Side-chain swaps in a minibinder for an IPExxxVDY family protein

A tyrosine on one of the target's helices stood at the heart of this binding site, with other tyrosines nearby and several lysines and arginines around them. The target was an IPExxxVDY family protein from Flavobacteriaceae, possibly a single domain of it, and the binder was a 64-residue minibinder with two helices. All structures and outcomes here are a structural model's predictions, plausible but untested by experiment.

Target sequence: MTPQKKNTNEVLHKLDFIDDDKDDIVLIAVKSNMPDYKMAYSLNRYLGVQFKKVLPEISLTENVTAFFRSFLYQDHKNHLIWRLFENKSNYTENDTDEGYSLFKNNEDLFAATHYLIPEWKNIDFFILIENTDFLFETEELLEKLQNIKNISTQFVVDIDSLNIKSQKNLIF

Starting binder: MSEEEEEEEWEEFERMMEVLYPILLRRRLAEQGGKPLSKKELQEIEDESFNEAMDILEEMEKQQ

Predicted complex (target, then binder):
């Protein structure tokens, strides 16, 4: 048995984690000035999906949870899960046990803007498609997005290029 | 579809949502009985009202 050095074991372990969680997802960055509801309408028409609003919680730290405007569509026929979310948080909440603030007036102190994917602060929306396989036609998706009048930029994000915190934000 | 047809369809959708969504939202808020709502609770009610409006519009399209 060729003994796996510490670095080799760390690489294999990282690949197993990322491959298991990321092999079957596609992440698309989208730049657009549309409000979230018009974006969802446009995608529903052009992609044939049925985005509905949801309110997922993203833990930014042990004590801070962020809320991002988000939509979900479960394509049961193809076994795909589609998500659309704004990159900038809508609002955040601190852990009330640790904050111990009895007064609502502290809301301004905790209303910081956070990013789902901080590496791409200039991107307005992300589309995440889960349970994809090798048959998923990502280039066809990009072509459809290109035809939407108010989308200025769209591209596939290499998930492996994101830091680990950003990758964890994509696990729902 | 031409850009003009797409804009007309969006405008029709927007007009219907501008009428329907506030009606559904006001109804859900009234069902709360005037109790104070947290920011999260209000957002959930807004999202539910929006999704109901979208469901209604989708059903109308199926009946065409």
């Amino acid at each position: 048995m060729t003994p796996q050095k510490k670095n080799t074991n760390e690489v294999l372990h990282k690949l197993d984690f990322i491959d298991d969680d990321k092999d079957d997802i596609v992440l698309i960055a989208v730049k657009s000035n549309m409000p979230d509801y018009k974006m969802a309408y446009s995608l529903n028409r052009y992609l044939g999906v049925q985005f509905k609003k949801v309110l997922p919680e993203i833990s930014l730290t042990e004590n801070v949870t962020a809320f991002f405007r988000s939509f979900l569509y479960q394509d049961h026929k193809n076994h795909l899960i589609w998500r659309l979310f704004e990159n900038k948080s809508n609002y955040t909440e601190n852990d009330t046990d640790e904050g111990y603030s009895l007064f609502k007036n502290n809301e301004d102190l905790f209303a910081a803007t956070h990013y789902l994917i901080p590496e791409w602060k200039n991107i307005d929306f992300f589309i995440l498609i889960e349970n994809t396989d090798f048959l998923f036609e990502t280039e066809e998706l990009l072509e459809k997005l290109q035809n939407i009048k108010n989308i200025s930029t769209q591209f596939v994000v290499d998930i492996d290029s994101l830091n680990i915190k950003s990758q964890k934000n994509l696990i729902f | 579809m031409s850009e003009e047809e797409e804009e007309e369809e969006w405008e029709e959708f927007e007009r219907m949502m501008e009428v329907l969504y506030p009606i559904l939202l006001r109804r859900r808020l009234a069902e709360q009985g005037g109790k104070p709502l947290s920011k999260k609770e209000l957002q959930e009610i807004e999202d539910e009202s929006f999704n109901e409006a979208m469901d209604i519009l989708e059903e109308m399209e199926k009946q065409q």

That tyrosine was the target's Y41. At the start, W10 and F13 on the binder's first helix lay against it, while the binder's E6 and E9 reached the target's Y46 and R45. On the second helix, the binder's F50 rested on the target's Y37 and K53, and acidic side chains paired with the target's K52 and K53. Each round made one or more swaps in the template, meaning the best design so far, and was judged against it. Swaps always name binder residues.

1. F13M/D47G/E58F made a poorer predicted binder. On the first helix, M13 still lay against the target's Y41. On the second, G47 had no side chain to continue the salt bridge with the target's K53, and F58 rested on the target's Q50 in place of a hydrogen bond there and a salt bridge to K52. The binder shifted and picked up new salt bridges to the target's K38. Giving up acids beside two lysines may have outweighed that gain, though the swaps could not be separated.

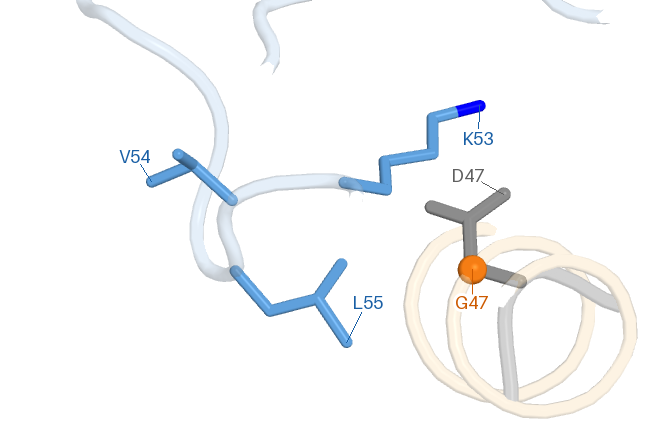
D47G beside the target's K53, V54 and L55, with the old side chain gray, the new one orange and target residues blue. Each close-up shows one of several predicted models, with close polar atoms joined by dashes; the text goes by what most predictions agree on, which may be fewer bonds.

2. With F13L/K40R/Q43R, the design ranked lower. L13 stayed against the target's Y41, and R40 kept the salt bridge to the target's E57 while also reaching E93. R43 lost the glutamine's hydrogen bond to the target's N90 and lay along L55 and F67. The binder also moved on the site. The extra charge pairing did not add up to a gain, and no single swap could be blamed.

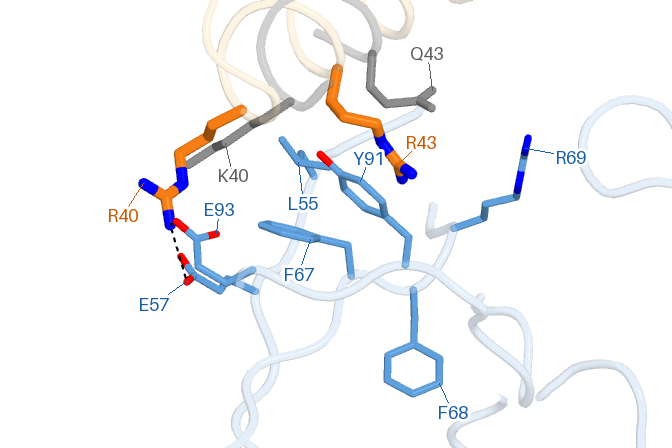
Q43R and K40R near the target's L55, E57, F67 and E93.

3. E9R alone was predicted to weaken binding. The glutamate, on the first helix, had formed a salt bridge with the target's R45. Arginine still touched R45 but put one positive charge beside another, and repulsion was the likely cost. A new salt bridge from the binder's E14 to the target's K38 did not make up for it.

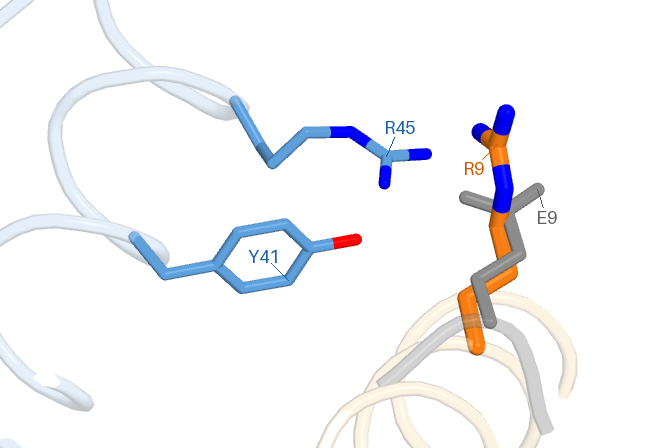
E9R beside the target's Y41 and R45.

4. E6I/E18A/L25R ranked higher and became the template. At position 6, a hydrogen bond to the target's Y46 gave way to nonpolar contact, which suits a tyrosine's broad ring. The binder's E3 also met the target's K149, and its E7 paired with the target's K38. Positions 18 and 25, farther along the first helix, had no lasting contact with the target before or after. I6 was thus the most direct explanation, but it was never tested alone.

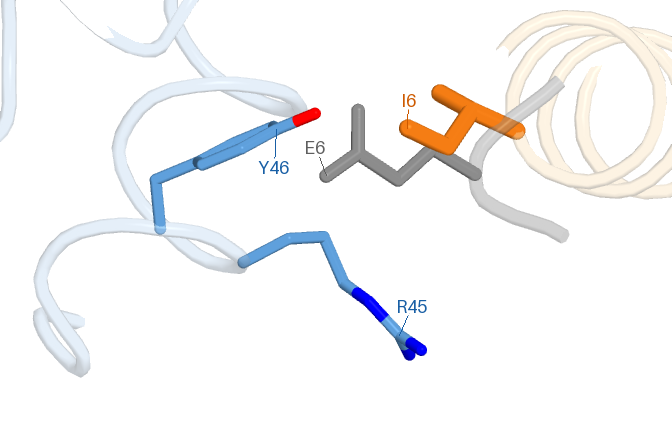
E6I next to the target's R45 and Y46.

5. I6V/D47E was a far poorer predicted binder. Valine shortened the side chain that had lain against the target's Y46, and glutamate lengthened the one paired with the target's K53. The model could not place this binder reliably, so there were no new contacts to explain the drop. Swaps that preserve chemical character are not necessarily safe together.

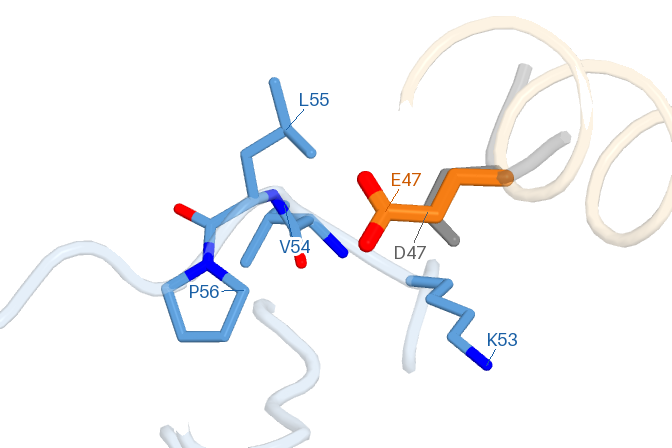
D47E near the target's K53, V54, L55 and P56.

6. E9G/E46A was predicted to strengthen binding, and both swaps were carried forward. Glycine gave up the salt bridge to the target's R45, but the binder's backbone at positions 6, 9 and 10 now hydrogen-bonded with the target's Y41. Removing the side chain perhaps let the tyrosine come closer to the helix. The contacts recently gained by the binder's E3 and E7 were lost. Position 46, on the second helix, made no lasting contact as either residue, although an indirect contribution from alanine could not be excluded.

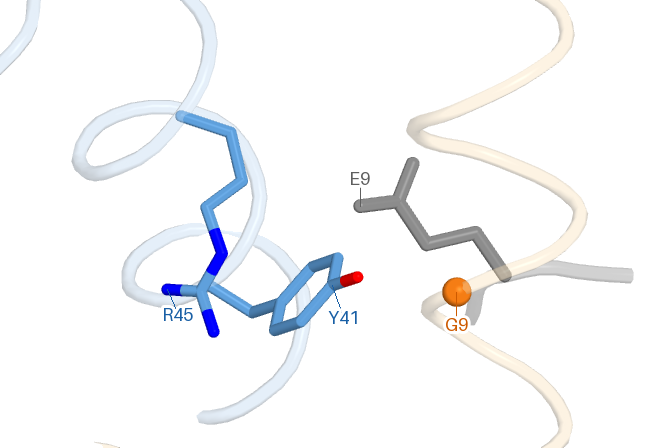
E9G beside the target's Y41 and R45.

7. G9A/D47L/E58K ranked far lower. A9 only grazed the target's Y41, without the glycine's backbone hydrogen bond. L47 spread over the target's K53, V54 and L55 but could not form a salt bridge, and K58 hydrogen-bonded to the target's Q50 instead of pairing with K52. The binder shifted, and its K39 and K40 lost contacts. Crowding near the tyrosine and the loss of acids facing lysines were both plausible causes.

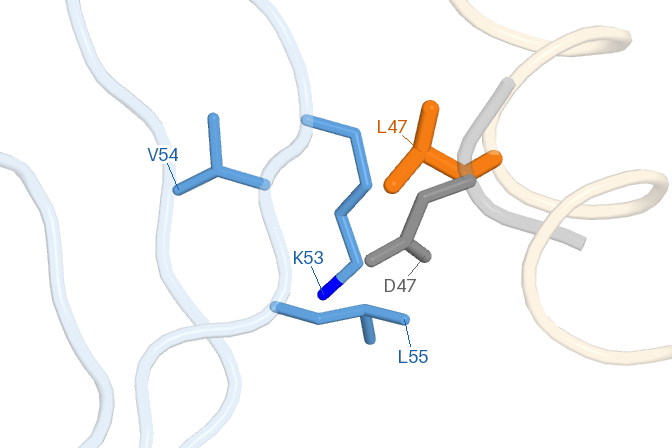
D47L alongside the target's K53, V54 and L55.

8. The pair F50D/E61Y was predicted to weaken binding greatly. F50 had covered the target's Y37 and K53, whereas the small, charged aspartate hardly reached Y37. Near the end of the second helix, Y61 replaced a salt bridge to the target's R45 with a hydrogen bond and side-chain contact. The binder moved, and its F13 came away from the target's Y41. Losing the large ring at position 50 probably mattered, though the other swap may have contributed.

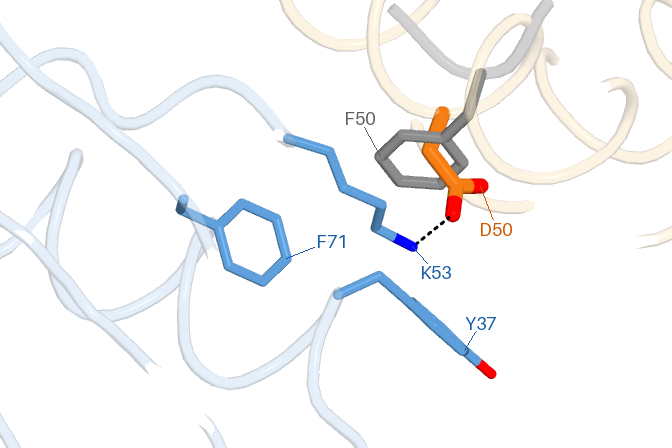
F50D among the target's Y37, K53 and F71.

9. A single swap on the first helix, E7I, gave a poorer predicted binder. The glutamate had only brushed the target's K38, K149 and N150, and isoleucine made no lasting contact. Such light contacts explained little, but an acid near two lysines may help through longer-range attraction even without a fixed salt bridge.

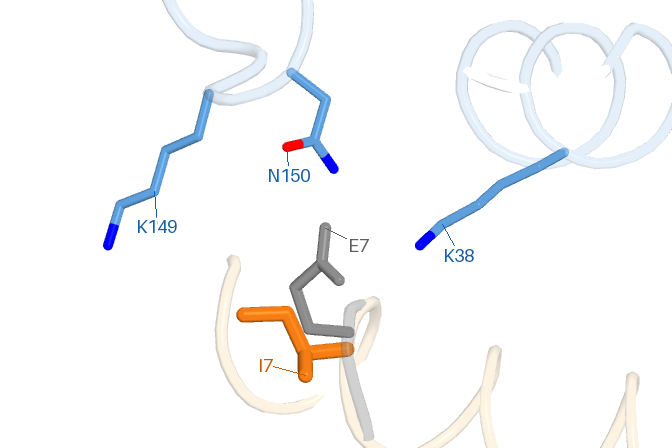
E7I near the target's K38, K149 and N150.

10. F13L on its own ranked far lower. Leucine still touched the target's Y41, but the binder's I6 lost its backbone hydrogen bond to that tyrosine, and its K40 left the target's F67. In this template, the flat phenylalanine ring may have held Y41 in position better than a smaller, branched side chain could.

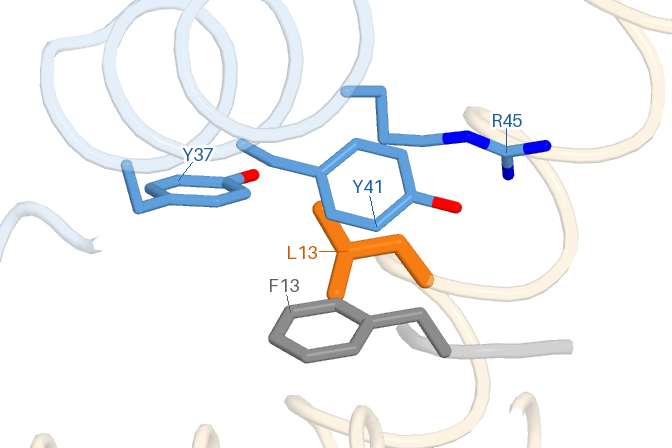
F13L facing the target's Y37, Y41 and R45.

11. For K39A/E61I, the prediction was weaker binding. At the start of the second helix, K39 had lain against the target's Y91 and D97, with a backbone hydrogen bond to Y91, while alanine touched only T96. At the other end, I61 hardly met the target's R45, which the glutamate had held in a salt bridge. Either loss could have accounted for the result, and a restored salt bridge from the binder's E7 to the target's K38 did not offset them.

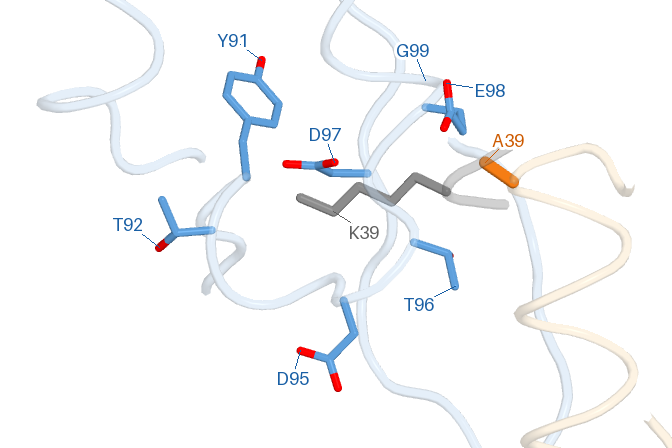
K39A near the target's Y91, T96 and D97.

12. E7P/F13I/D55S produced a much poorer predicted binder. No dependable placement emerged, so only the starting contacts offered clues. The swaps removed the acid near the target's K38 and K149, the ring against its Y41 and the salt bridge to its K52. Proline also lacks the backbone hydrogen that a helix normally uses, and may have disturbed the first helix.

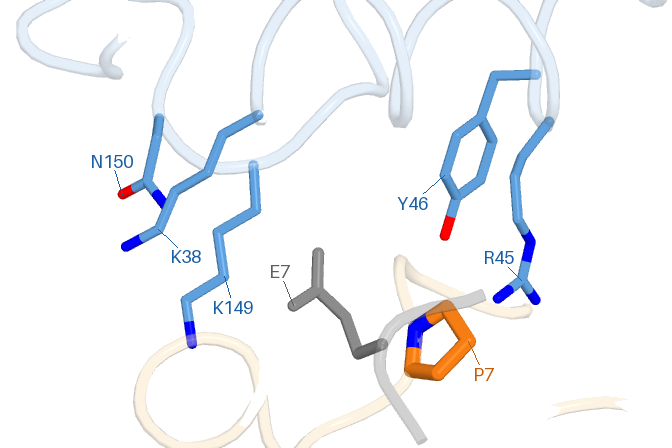
E7P near the target's K38, Y46 and K149.

13. E7Y was predicted to weaken binding sharply. Tyrosine made fuller contact with the target's K149 than glutamate had, and new contacts appeared elsewhere. However, the binder's I6 lost its backbone hydrogen bond to the target's Y41, and its W10 left the target's Y37. As with isoleucine, losing the negative charge may have hurt, and the bulky ring may also have unsettled the central contacts.

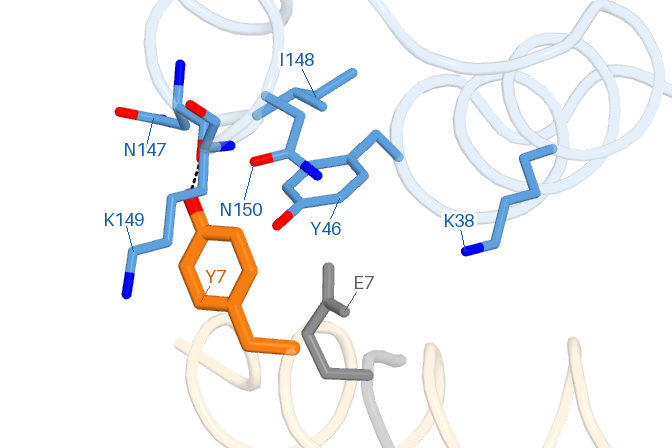
E7Y beside the target's K38, K149 and N150.

14. With F50L alone, the design ranked far lower. Leucine reached the same target residues as phenylalanine, Y37 and K53, but the hydrogen bond between the binder's I6 backbone and the target's Y41 disappeared, as did the contact of the binder's K40 with the target's F67. Together with the aspartate variant, this suggested that the position needed the size or flatness of a ring, beyond simply being nonpolar.

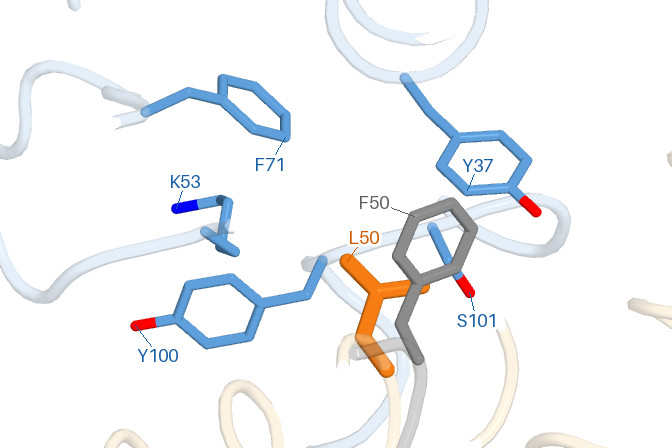
F50L among the target's Y37, K53 and F71.

15. W10I/D47I was a poorer predicted binder. Tryptophan had spanned the target's Y37, K38 and Y41, while isoleucine lost Y37 and the backbone hydrogen bond to Y41. I47, like the earlier leucine, traded the salt bridge with the target's K53 for contact along K53, V54 and L55. The binder resettled, with its F13 and E14 now reaching the target's Y37, but this apparently fell short of replacing the large ring and the charge pair.

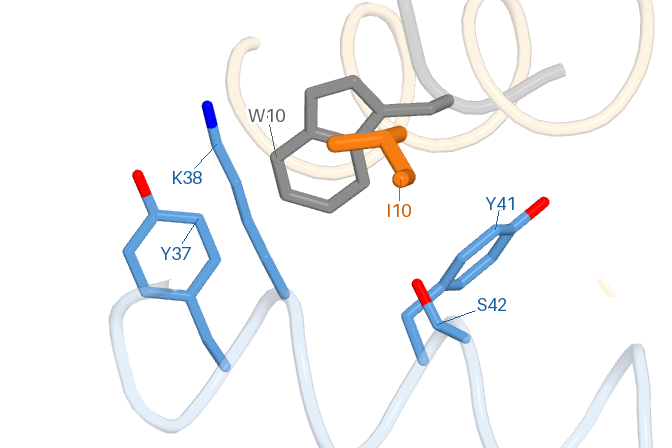
W10I against the target's Y37, K38 and Y41.

16. M1P ranked higher, giving a new template. In the loop ahead of the first helix, methionine had only skimmed the target's R45, whereas proline sat against it. The binder shifted, bringing its I6 onto the target's Y41, its Q43 into a hydrogen bond with the target's Y37 and its E44 against the target's L55. Contacts made by the binder's K39 and K40 were lost. A rigid ring is easily accommodated at the start of a chain, and the gain may have come from its own contact or from the new seating.

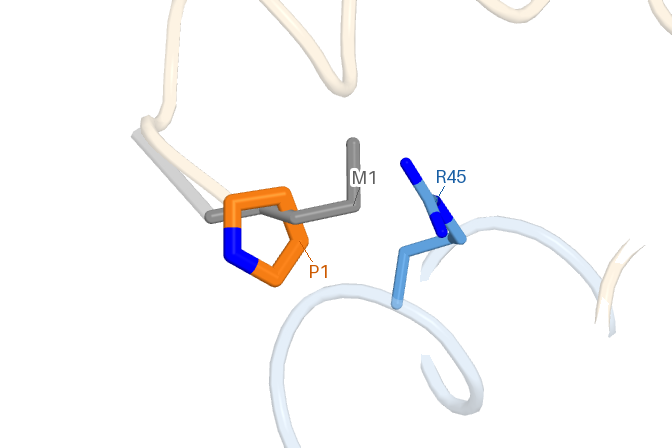
M1P next to the target's R45.

17. Predicted binding was much weaker with F13L/E61V. L13 touched the target's Y37 and K38 as well as Y41, but valine gave up the salt bridge to the target's R45 and made no lasting contact. As the binder moved, its I6 lost both side-chain contact and its backbone hydrogen bond with the target's Y41. New polar contacts elsewhere did not compensate, and either swap might have caused the disruption.

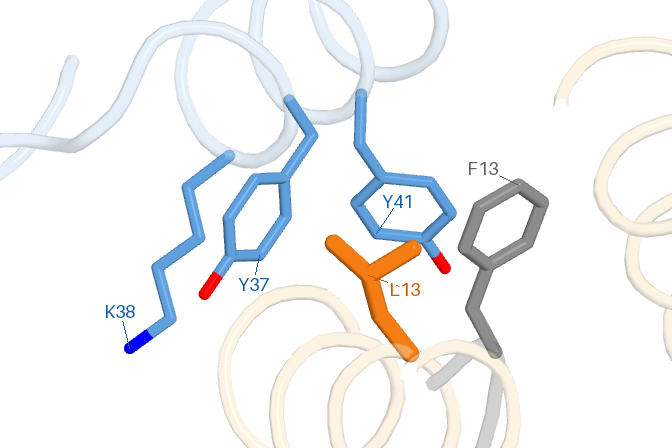
F13L among the target's Y37, K38 and Y41.

18. E8R/F13L/Q43R ranked about level with the template, which was kept. Position 8 had no lasting target contact as either residue, L13 stayed on the target's Y41, and R43 exchanged a hydrogen bond to the target's Y37 for contact with Y91. The binder's E3 gained a salt bridge to the target's K149, while its P1 and L57 left the target's R45. Unlike in rounds 10 and 17, the hydrogen bond from the binder's I6 backbone to the target's Y41 survived. The cost of leucine therefore seemed to depend on the rest of the design.

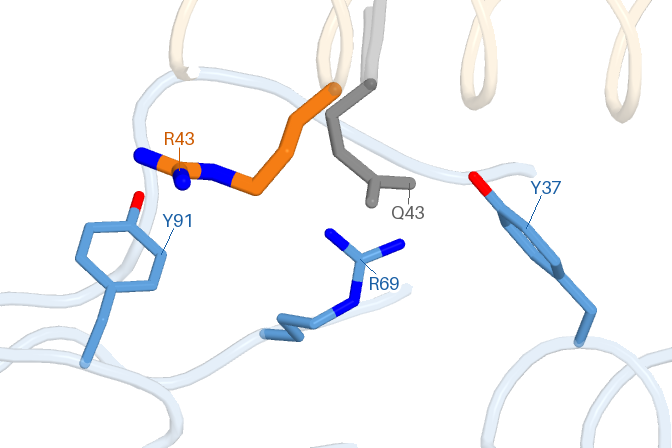
Q43R near the target's Y37, R69 and Y91.

The best design came from round 16 and carried M1P/E6I/E9G/E18A/L25R/E46A. It ranked far higher than the starting binder, and its interface was predicted with confidence.

Final binder: PSEEEIEEGWEEFERMMAVLYPILRRRRLAEQGGKPLSKKELQEIADESFNEAMDILEEMEKQQ

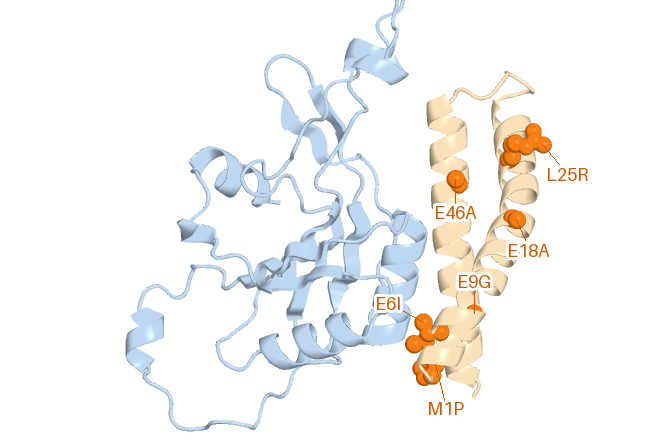
The final complex, with the target pale blue, the binder pale orange and side chains that differ from the start shown as orange spheres.

Against this target, the predictions favored close contact with the tyrosines Y37, Y41 and Y46. On the binder's first helix, that meant a nonpolar I6, the large rings of W10 and F13, and backbone within hydrogen-bonding reach of the target's Y41. Glycine at position 9 appeared to leave room for this, though it was introduced alongside another swap. Proline at position 1 suited the target's R45. On the second helix, the predictions favored an aromatic F50, which finally lay against the target's Y37, A40 and F71.

Around those contacts, the predictions favored acids facing the target's positive charges: the binder's E7 near K149, D47 with K53 and R69, D55 with K52, and E61 with R45. Of these, only E7 was tested by itself. The swaps to avoid were a positive charge at position 9 beside the target's R45, smaller side chains in place of the binder's rings, and nonpolar or bulky replacements for those acids, even when they touched more of the target.